# Shaping an antibody against the acidic face of CopZ

A glutamate near the end of a strongly acidic helix stands out in this site on the copper chaperone CopZ from Syntrophothermus. The binder is an antibody Fv, and both of its chains, VH and VL, reach that side chain. All structures and binding effects here are computational predictions, with no experimental measurement behind them.

Target: MSEYKACQKATVKVVNVEGDSICERRKDHMKSMVLKVRGMTCMHCKANVEQALMQMSGVKEAEVHLQKGEVSVTFDDAVVDLEEIREEIEEIGYEVEG

Starting binder: VH: QVQLVQSGAEVKKPGSSVKVSCKASGGSISFFSISWVRQAPGQGLEWMGWIVAFNGNTNYAQKFQGRVIITADESSNTAYMELNSLKSEDTAVYYCAKIGPRVLIGGRERRIGGFGIWGQGTMVTVSS VL: DIVLTQTPLSLPVSLGDQASISCRSSQSVLYSGGKNDFHWYLQKPGQSPKLLIYKVSYRFSGVPDRFSGSGSGTDFTLKISRVEAEDLGVYFCSQRVSPLRTTFGAGTKLELK

Predicted starting complex, target first:
């Protein structure tokens, strides 16, 4: 009797056409967004915002583009959503547009 | 668990200044904002402003703009609120407060948005 | 800034009564598809305020289920199904507005008749 494999974070258990349980990647849970952010005017703003976002569960990538006033994020939307990412940026004193 | 402990009560004369401290423990003020809220005797709560320590960003309520200075010292993990040109109307309990902690809602970690953590309050009395 | 208007300002009750407190905002502050950043606090005599209800309807840790919050847009309500002695005190509504500014209502004193 085969043992069911414990599914890792980005996968879910599904049943295939032969009735076997297998782990399959979660459909389309990785999202990428660009946020317009005001108030990032200091020398260390890039590193601080990136560090704060990268500490969040489910955030895979975060990059601040100071000249554009933008934050690019890639995240697992089964774990974290855009509202939580917005709130993290706002909590440290920046304004997220839109 | 973050805790906020404030400096002791003060008695001040009109025209002077007061500086109240708010020391955090159980977490670094570098990673969250600290708000200041006051309450005159028998009155409601008034939000005064906030600071984010790592970048020094502040936001002040319009009523206090020009009289309040909120600062922070990351090395002592302490925020400060200074109120200048004191009047008898500034007699109040002054609180520091922090949003949080995070909670699980629908299996997702979220900020609560409300002030879940408060200091014990500092009575400031302004009298002739 | 937003003005929050609480009614009533004083609410005399007997223990075991239901209680209902209203808070009206001068303008709607909604994030797209999200809940209002609207909260209720209880302050007992000689104590700091304590968070009771956050984001309109969620009970904070340790808050009994006799407390419930509801509302949307500009109108919000706190209800207590059966008032107990420990519930006496002053209730404040609060709303955060962009950019992260906070406003409090004037308070509602829940007191014995």
């Amino acid at each position: 009797m085969s043992e069911y494999k414990a599914c890792q974070k980005a996968t879910v258990k599904v049943v295939n056409v032969e009735g076997d349980s297998i782990c399959e990647r979660r459909k389309d849970h990785m999202k990428s967004m660009v946020l317009k952010v005001r108030g990032m005017t200091c020398m260390h703003c890039k590193a601080n915002v990136e560090q704060a976002l990268m500490q969040m569960s489910g955030v895979k990538e975060a990059e601040v583009h100071l000249q554009k006033g933008e934050v690019s994020v890639t995240f697992d939307d089964a774990v974290v959503d855009l509202e939580e990412i917005r709130e993290e940026i706002e909590e440290i004193g920046y304004e997220v547009e839109g | 668990q973050v805790q906020l402990v404030q400096s002791g009560a003060e008695v001040k004369k009109p025209g002077s200044s007061v500086k109240v401290s708010c020391k955090a423990s159980g977490g670094s003020i570098s990673f969250f904002s600290i708000s200041w809220v006051r309450q005159a005797p028998g009155q409601g709560l008034e939000w005064m402003g906030w600071i984010v320590a790592f970048n020094g960003n502040t936001n002040y309520a319009q009523k206090f703009q020009g009289r309040v200075i909120i600062t922070a010292d990351e090395s002592s993990n302490t925020a400060y609120m200074e109120l200048n040109s004191l009047k008898s109307e500034d007699t109040a309990v002054y609180y520091c407060a922090k949003i949080g902690p995070r909670v699980l809602i629908g299996g997702r970690e979220r900020r609560i948005g409300g002030f879940g953590i408060w200091g014990q309050g500092t009575m400031v009395t302004v009298s002739s | 800034d937003i003005v929050l208007t609480q009614t009533p300002l004083s609410l005399p009750v007997s223990l075991g009564d239901q209680a209902s407190i209203s808070c009206r905002s001068s303008q709607s502050v909604l994030y797209s598809g999200g809940k209002n950043d609207f909260h209720w606090y209880l302050q007992k005599p000689g104590q700091s305020p304590k968070l009771l209800i956050y984001k309109v309807s969620y009970r904070f840790s340790g808050v009994p289920d006799r407390f419930s919050g509801s509302g949307s847009g500009t109108d919000f309500t706190l209800k207590i199904s059966r008032v107990e002695a420990e519930d006496l005190g002053v209730y404040f509504c609060s709303q955060r507005v962009s950019p992260l500014r906070t406003t409090f209502g004037a308070g509602t004193k829940l007191e014995l008749k």

Numbering runs sequentially along each chain rather than by an antibody scheme. Binder residues carry VH or VL; unprefixed residues belong to the target, and the glutamate above is Glu91. Each design is compared with the template, the best design so far.

## VL Pro99Gly

How would binding shift if the binder took on VL Pro99Gly?

Prediction: It would probably not shift. This CDR-L3 proline only grazes Glu95, and glycine makes no lasting contact, so there seems little to lose. The template is unchanged.

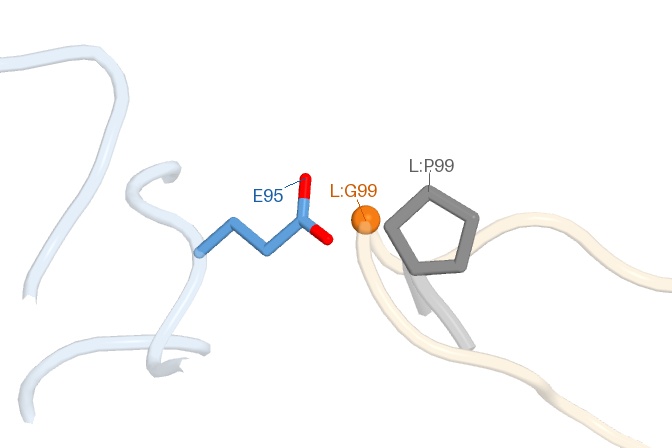
VL Pro99Gly near Glu95, with the old side chain gray, the new one orange and target residues blue. Each close-up shows one of several predicted models, with close polar atoms joined by dashes; the text goes by what most predictions agree on, which may be fewer bonds.

## VH Arg110Lys and VL Leu100Asn

Compared with the template, does the design with VH Arg110Lys and VL Leu100Asn bind better?

Prediction: No, binding is on a par, and neither mutation is kept. In CDR-H3, the arginine forms salt bridges with Asp81 and Glu83 and rests against Glu84; lysine retains only the Asp81 bridge. In CDR-L3, asparagine gives up leucine's contact with Glu90. The lost contacts appear dispensable.

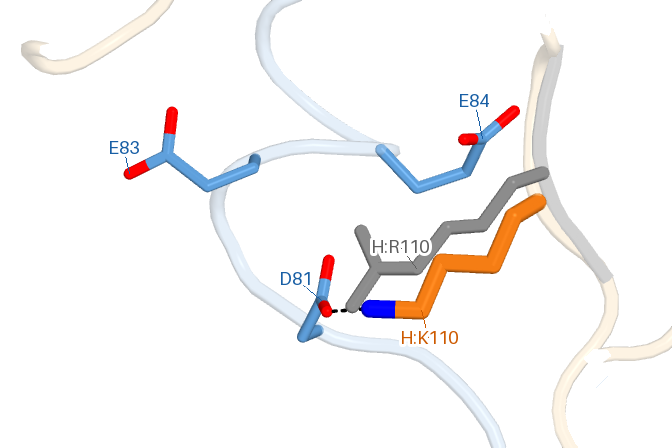
VH Arg110Lys with Asp81, Glu83 and Glu84.

## VH Phe54Arg and VL Leu100Pro

Is the design with VH Phe54Arg and VL Leu100Pro better, worse or tied?

Prediction: Tied, so the template stays. The CDR-H2 phenylalanine lies against Asn48, Ile92 and Tyr94. Arginine keeps the Asn48 contact and hydrogen-bonds to Gln51, perhaps making up for the lost aromatic packing. Proline, like asparagine before it, lets go of Glu90.

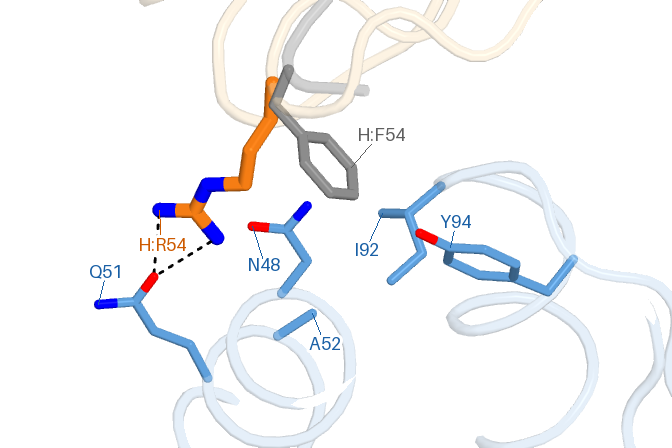
VH Phe54Arg among Asn48, Gln51, Ala52, Ile92 and Tyr94.

## VH Val52Met and VL Lys55Leu

Should VH Val52Met and VL Lys55Leu be carried forward?

Prediction: No; they seem to undermine binding. In the template, the CDR-H2 valine sits against Ile92 and the CDR-L2 lysine pairs with Glu87. The new design has no reliable pose. Methionine may crowd its spot, and leucine cannot form a salt bridge, but either or both could be responsible.

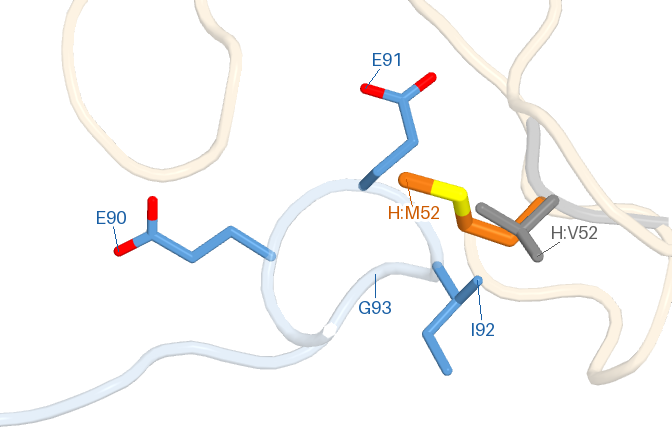
VH Val52Met laid onto the template's pose, near Glu90, Glu91, Ile92 and Gly93.

## VH Ser33Trp and VL Leu100Lys

Could VH Ser33Trp with VL Leu100Lys cost the binder some of its grip?

Prediction: Yes, the grip loosens, and both are dropped. The template's CDR-H1 serine hydrogen-bonds to Glu91, while its leucine touches Glu90. The new design's placement is uncertain. Since earlier designs tolerate losing that leucine, the bulky tryptophan is the likelier cause, though lysine is not ruled out.

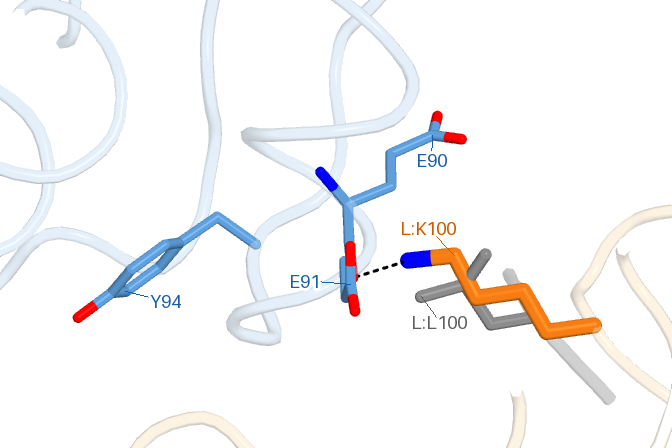
VL Leu100Lys near Glu90, Glu91 and Tyr94.

## VH Asn55Asp

Does VH Asn55Asp raise, lower or preserve binding?

Prediction: It lowers it, and the template stands. This CDR-H2 asparagine hydrogen-bonds to Tyr94 and the backbone of Ile92. With aspartate, no dependable pose emerges. Aspartate has nearly the same shape, but it lacks the amide's hydrogen-bond donor and brings negative charge to an acidic target, both plausible penalties.

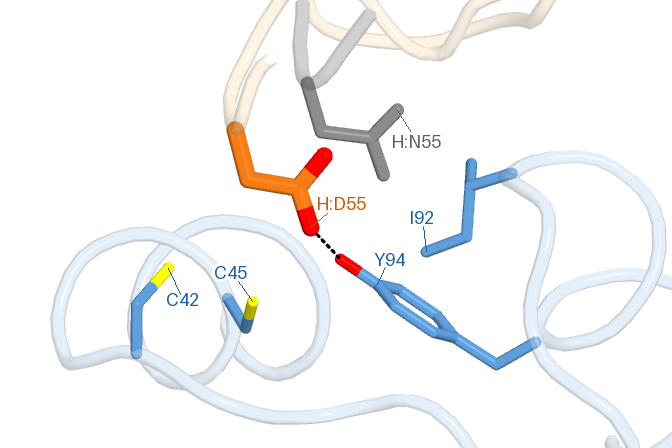
VH Asn55Asp with Cys42, Cys45, Ile92 and Tyr94.

## VH Arg110Ile

What would happen to binding with VH Arg110Ile?

Prediction: It would probably strengthen, and this design becomes the template. Isoleucine gives up the salt bridges to Asp81 and Glu83 and only brushes Glu84, so its own contacts do not explain the gain.

Elsewhere, VH Asn57 gains a hydrogen bond to the Gly93 backbone, VH Arg102 meets Met56, and VH Arg111 shifts its packing from Glu87 to Glu88. The branched side chain may help CDR-H3 settle differently.

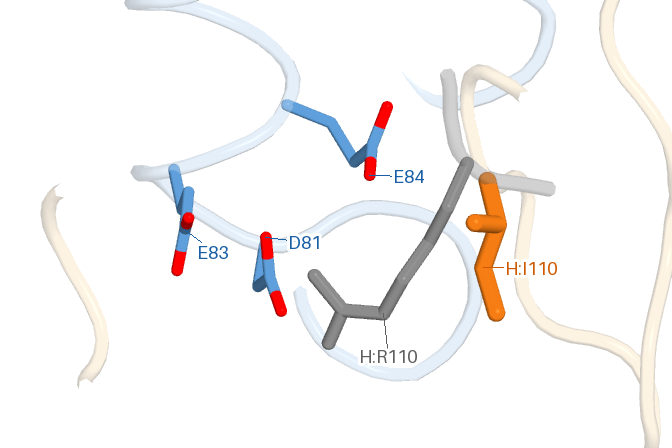
VH Arg110Ile beside Asp81, Glu83 and Glu84.

## VH Glu109Asp and VL Val97Leu

Do VH Glu109Asp and VL Val97Leu improve binding over the template?

Prediction: Yes, binding improves, and both enter the template. In CDR-H3, aspartate preserves glutamate's hydrogen bond to the Ser57 backbone and its main-chain pairing with Val79. It still lies against Ser57 but exchanges Met56 for Val80. VL Lys35 gains a salt bridge to Asp81, and VH Arg111 rests on Glu87 again.

The shorter acid may fit these loops better. Neither residue at VL 97 in CDR-L3 holds a contact with the target, although an indirect contribution remains possible.

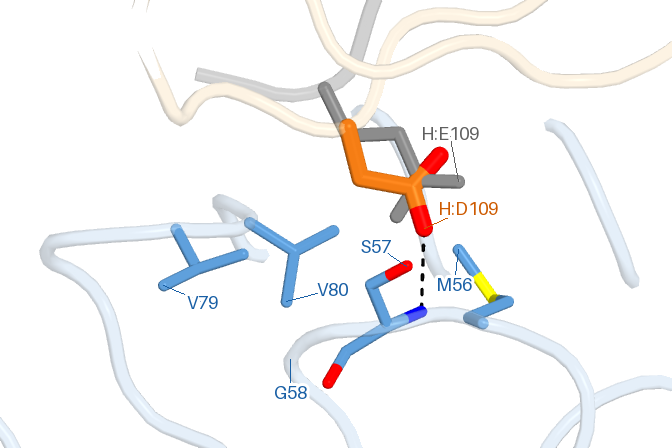
VH Glu109Asp with Met56, Ser57, Gly58, Val79 and Val80.

## VH Asn57Lys and VH Ile99Arg

How does the design with VH Asn57Lys and VH Ile99Arg rate: better, worse or tied?

Prediction: Better, and it becomes the template. In CDR-H2, lysine replaces asparagine's hydrogen bond to the Gly93 backbone with packing against Gly39, Gly93 and Tyr94. In CDR-H3, isoleucine hardly reaches Glu91, whereas arginine forms salt bridges with Glu87 and Glu91. A long, positive side chain suits these acids on neighboring helical turns, though this pair does not show which mutation matters more.

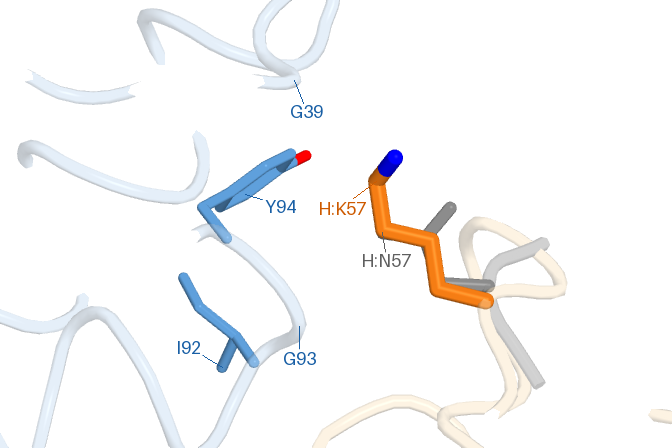
VH Asn57Lys near Gly39, Ile92, Gly93 and Tyr94.

## VH Arg99Tyr and VH Arg108Val

Should VH Arg99Tyr and VH Arg108Val go into the template?

Prediction: No; they seem to undermine binding severely. Tyrosine loses the salt bridges to Glu87 and Glu91, only skimming the latter. Also in CDR-H3, VH Arg108 hydrogen-bonds to the backbones of Asp77 and Ala78, packs against Ala78 and pairs with Asp81; valine merely grazes Ala78 and Val79.

The binder shifts, and although VH Arg102 gains packing on Glu84, VH Asn55 loses its bond to Ile92 and VH Lys57 leaves Tyr94. Removing these positive charges together probably unseats the interface.

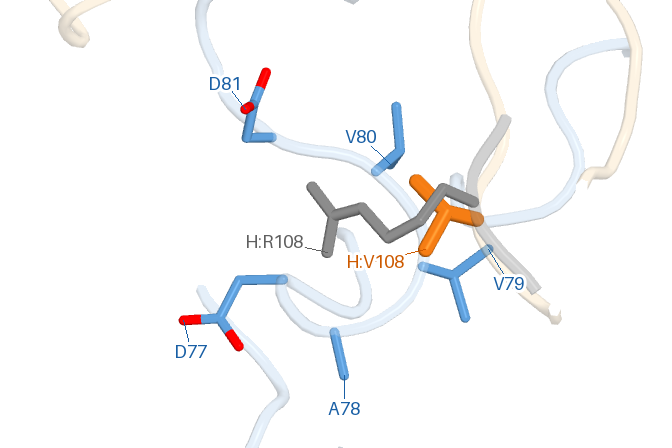
VH Arg108Val beside Asp77, Ala78, Val79, Val80 and Asp81.

## VH Phe54Arg and VH Asp109Phe

Might VH Phe54Arg with VH Asp109Phe weaken the binder's grip?

Prediction: Yes, the grip loosens sharply, and the template stays. Arginine now barely reaches Asn48, without the Gln51 bond it makes earlier or the original packing on Ile92 and Tyr94. Phenylalanine at VH 109 keeps the main-chain pairing with Val79 and lies against Ser57 and Val79, but loses aspartate's hydrogen bonds to Ser57 and its Val80 contact.

VH Arg108 also parts from Asp81, while VH Ser33 gains a backbone bond to Glu91. The earlier tie with VH Phe54Arg points toward the lost aspartate, although that tie involves a different template.

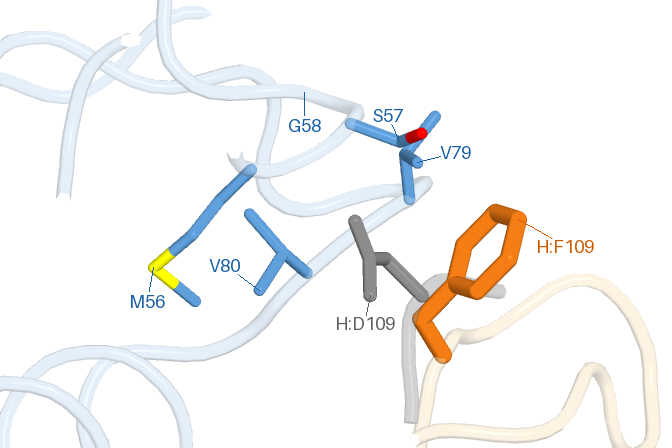
VH Asp109Phe with Met56, Ser57, Gly58, Val79 and Val80.

## VH Arg102Ile and VH Ile110Val

Do VH Arg102Ile and VH Ile110Val raise, lower or preserve binding?

Prediction: They lower it greatly, and neither is kept. The CDR-H3 arginine rests on Met56 and forms salt bridges with Glu84 and Glu88; isoleucine in its place holds no contact. Valine at VH 110 brushes Glu84 much as before, making the missing arginine the likelier cause. Relief of the like-charge approach between VL Asp37 and Glu87 does not compensate.

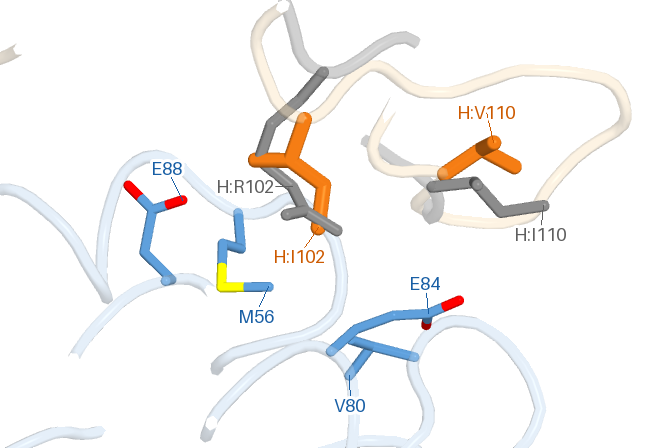
VH Arg102Ile and VH Ile110Val near Met56, Val80, Glu84 and Glu88.

## VH Arg108Pro

How would binding respond to VH Arg108Pro?

Prediction: It would likely weaken a great deal, so the arginine stays. This design cannot be placed with confidence. Proline cannot reproduce arginine's hydrogen bonds to Asp77 and Ala78 or its bridge to Asp81, and its ring may distort the loop beside VH Asp109.

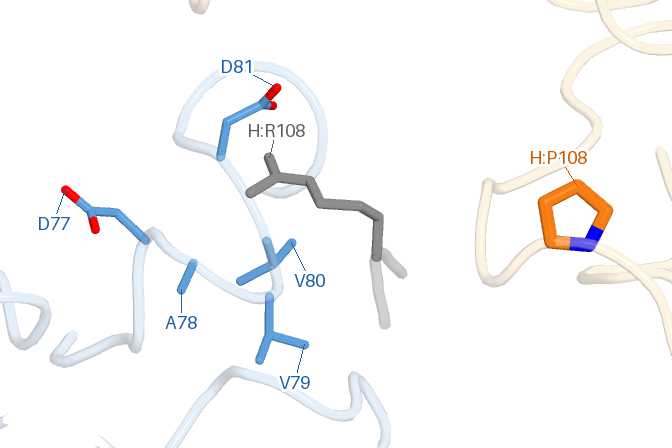
VH Arg108Pro laid onto the template's pose, beside Asp77, Ala78, Val79, Val80 and Asp81.

## VH Ser33Glu

Does the VH Ser33Glu design bind better than the template?

Prediction: No, binding declines steeply, and the serine is retained. Its hydrogen bond to Glu91 gives way to a close meeting of negative charges, which probably outweighs a new salt bridge from VH Arg111 to Glu91. Taken with the tryptophan design, this suggests the position suits a small, neutral hydrogen-bond donor.

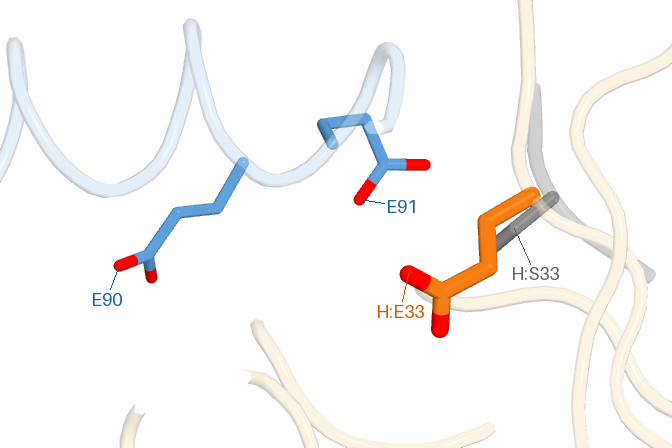
VH Ser33Glu near Glu90 and Glu91.

## VL Gly34Tyr

Does VL Gly34Tyr come out better, worse or tied?

Prediction: Better, and it joins the template. The CDR-L1 glycine has no stable contact with the target. Tyrosine lays its ring against Arg86 and Glu90 and hydrogen-bonds to Glu90, apparently using helix surface that glycine cannot reach. VL Lys35 now packs against Glu83, and VL Ser98 hydrogen-bonds to Glu90. VL Arg96 gains packing on Glu87 while losing its bridge to Glu91.

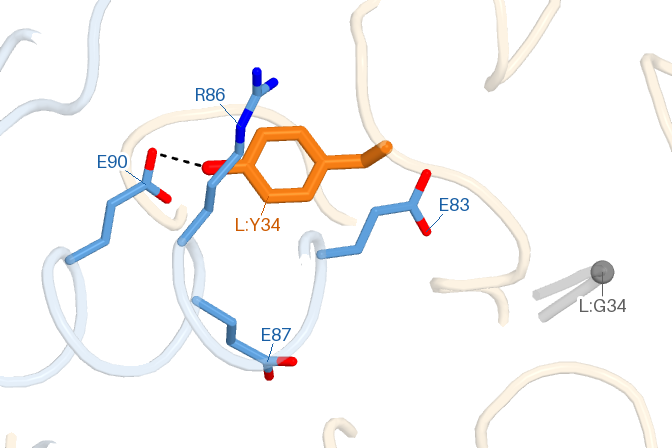
VL Gly34Tyr with Glu83, Arg86, Glu87 and Glu90, the old binder laid onto the new pose.

## What does this target want from a binder?

The best design carries VH Asn57Lys, VH Ile99Arg, VH Glu109Asp, VH Arg110Ile, VL Gly34Tyr and VL Val97Leu. It is predicted to bind far better than the starting binder, with a confidently modelled interface.

Final binder: VH: QVQLVQSGAEVKKPGSSVKVSCKASGGSISFFSISWVRQAPGQGLEWMGWIVAFNGKTNYAQKFQGRVIITADESSNTAYMELNSLKSEDTAVYYCAKRGPRVLIGGRDIRIGGFGIWGQGTMVTVSS VL: DIVLTQTPLSLPVSLGDQASISCRSSQSVLYSGYKNDFHWYLQKPGQSPKLLIYKVSYRFSGVPDRFSGSGSGTDFTLKISRVEAEDLGVYFCSQRLSPLRTTFGAGTKLELK

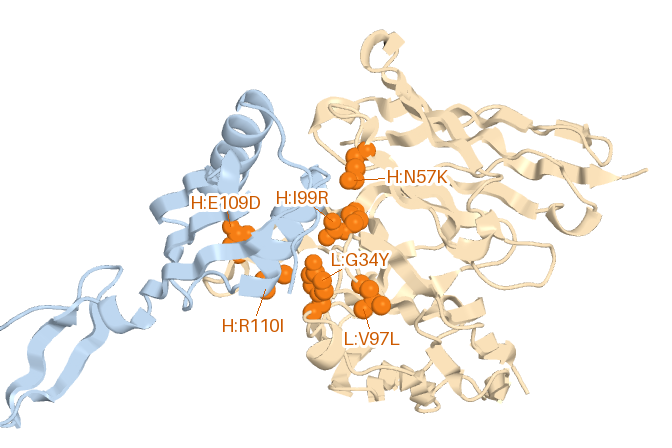
The final complex, with the target pale blue, the binder pale orange and side chains that differ from the start as orange spheres.

The predictions favor positive side chains aimed at Glu84, Glu87, Glu88 and Glu91, supplied by VH Arg99, VH Arg102, VH Arg111, VL Lys55 and VL Arg96. Placement matters more than total charge, since isoleucine outperforms arginine at VH 110.

Around that core, they favor VH Arg108 against the loop at Ala78, a short polar residue such as VH Asp109 beside Ser57, and VL Tyr34 over Arg86 and Glu90. Neutral hydrogen-bond donors suit VH 33 at Glu91 and VH 55 at Ile92, while VH Trp50, VH Val52 and VH Phe54 cover Ile92 and Gly93. VL 99 and VL 100 appear more forgiving.

The predictions argue against acids at VH 33 or VH 55 and proline at VH 108. Less certainly, because the mutations come in pairs, they discourage bulky aromatics at VH 33 or VH 109 and uncharged replacements for VH Arg99, VH Arg102 or VL Lys55.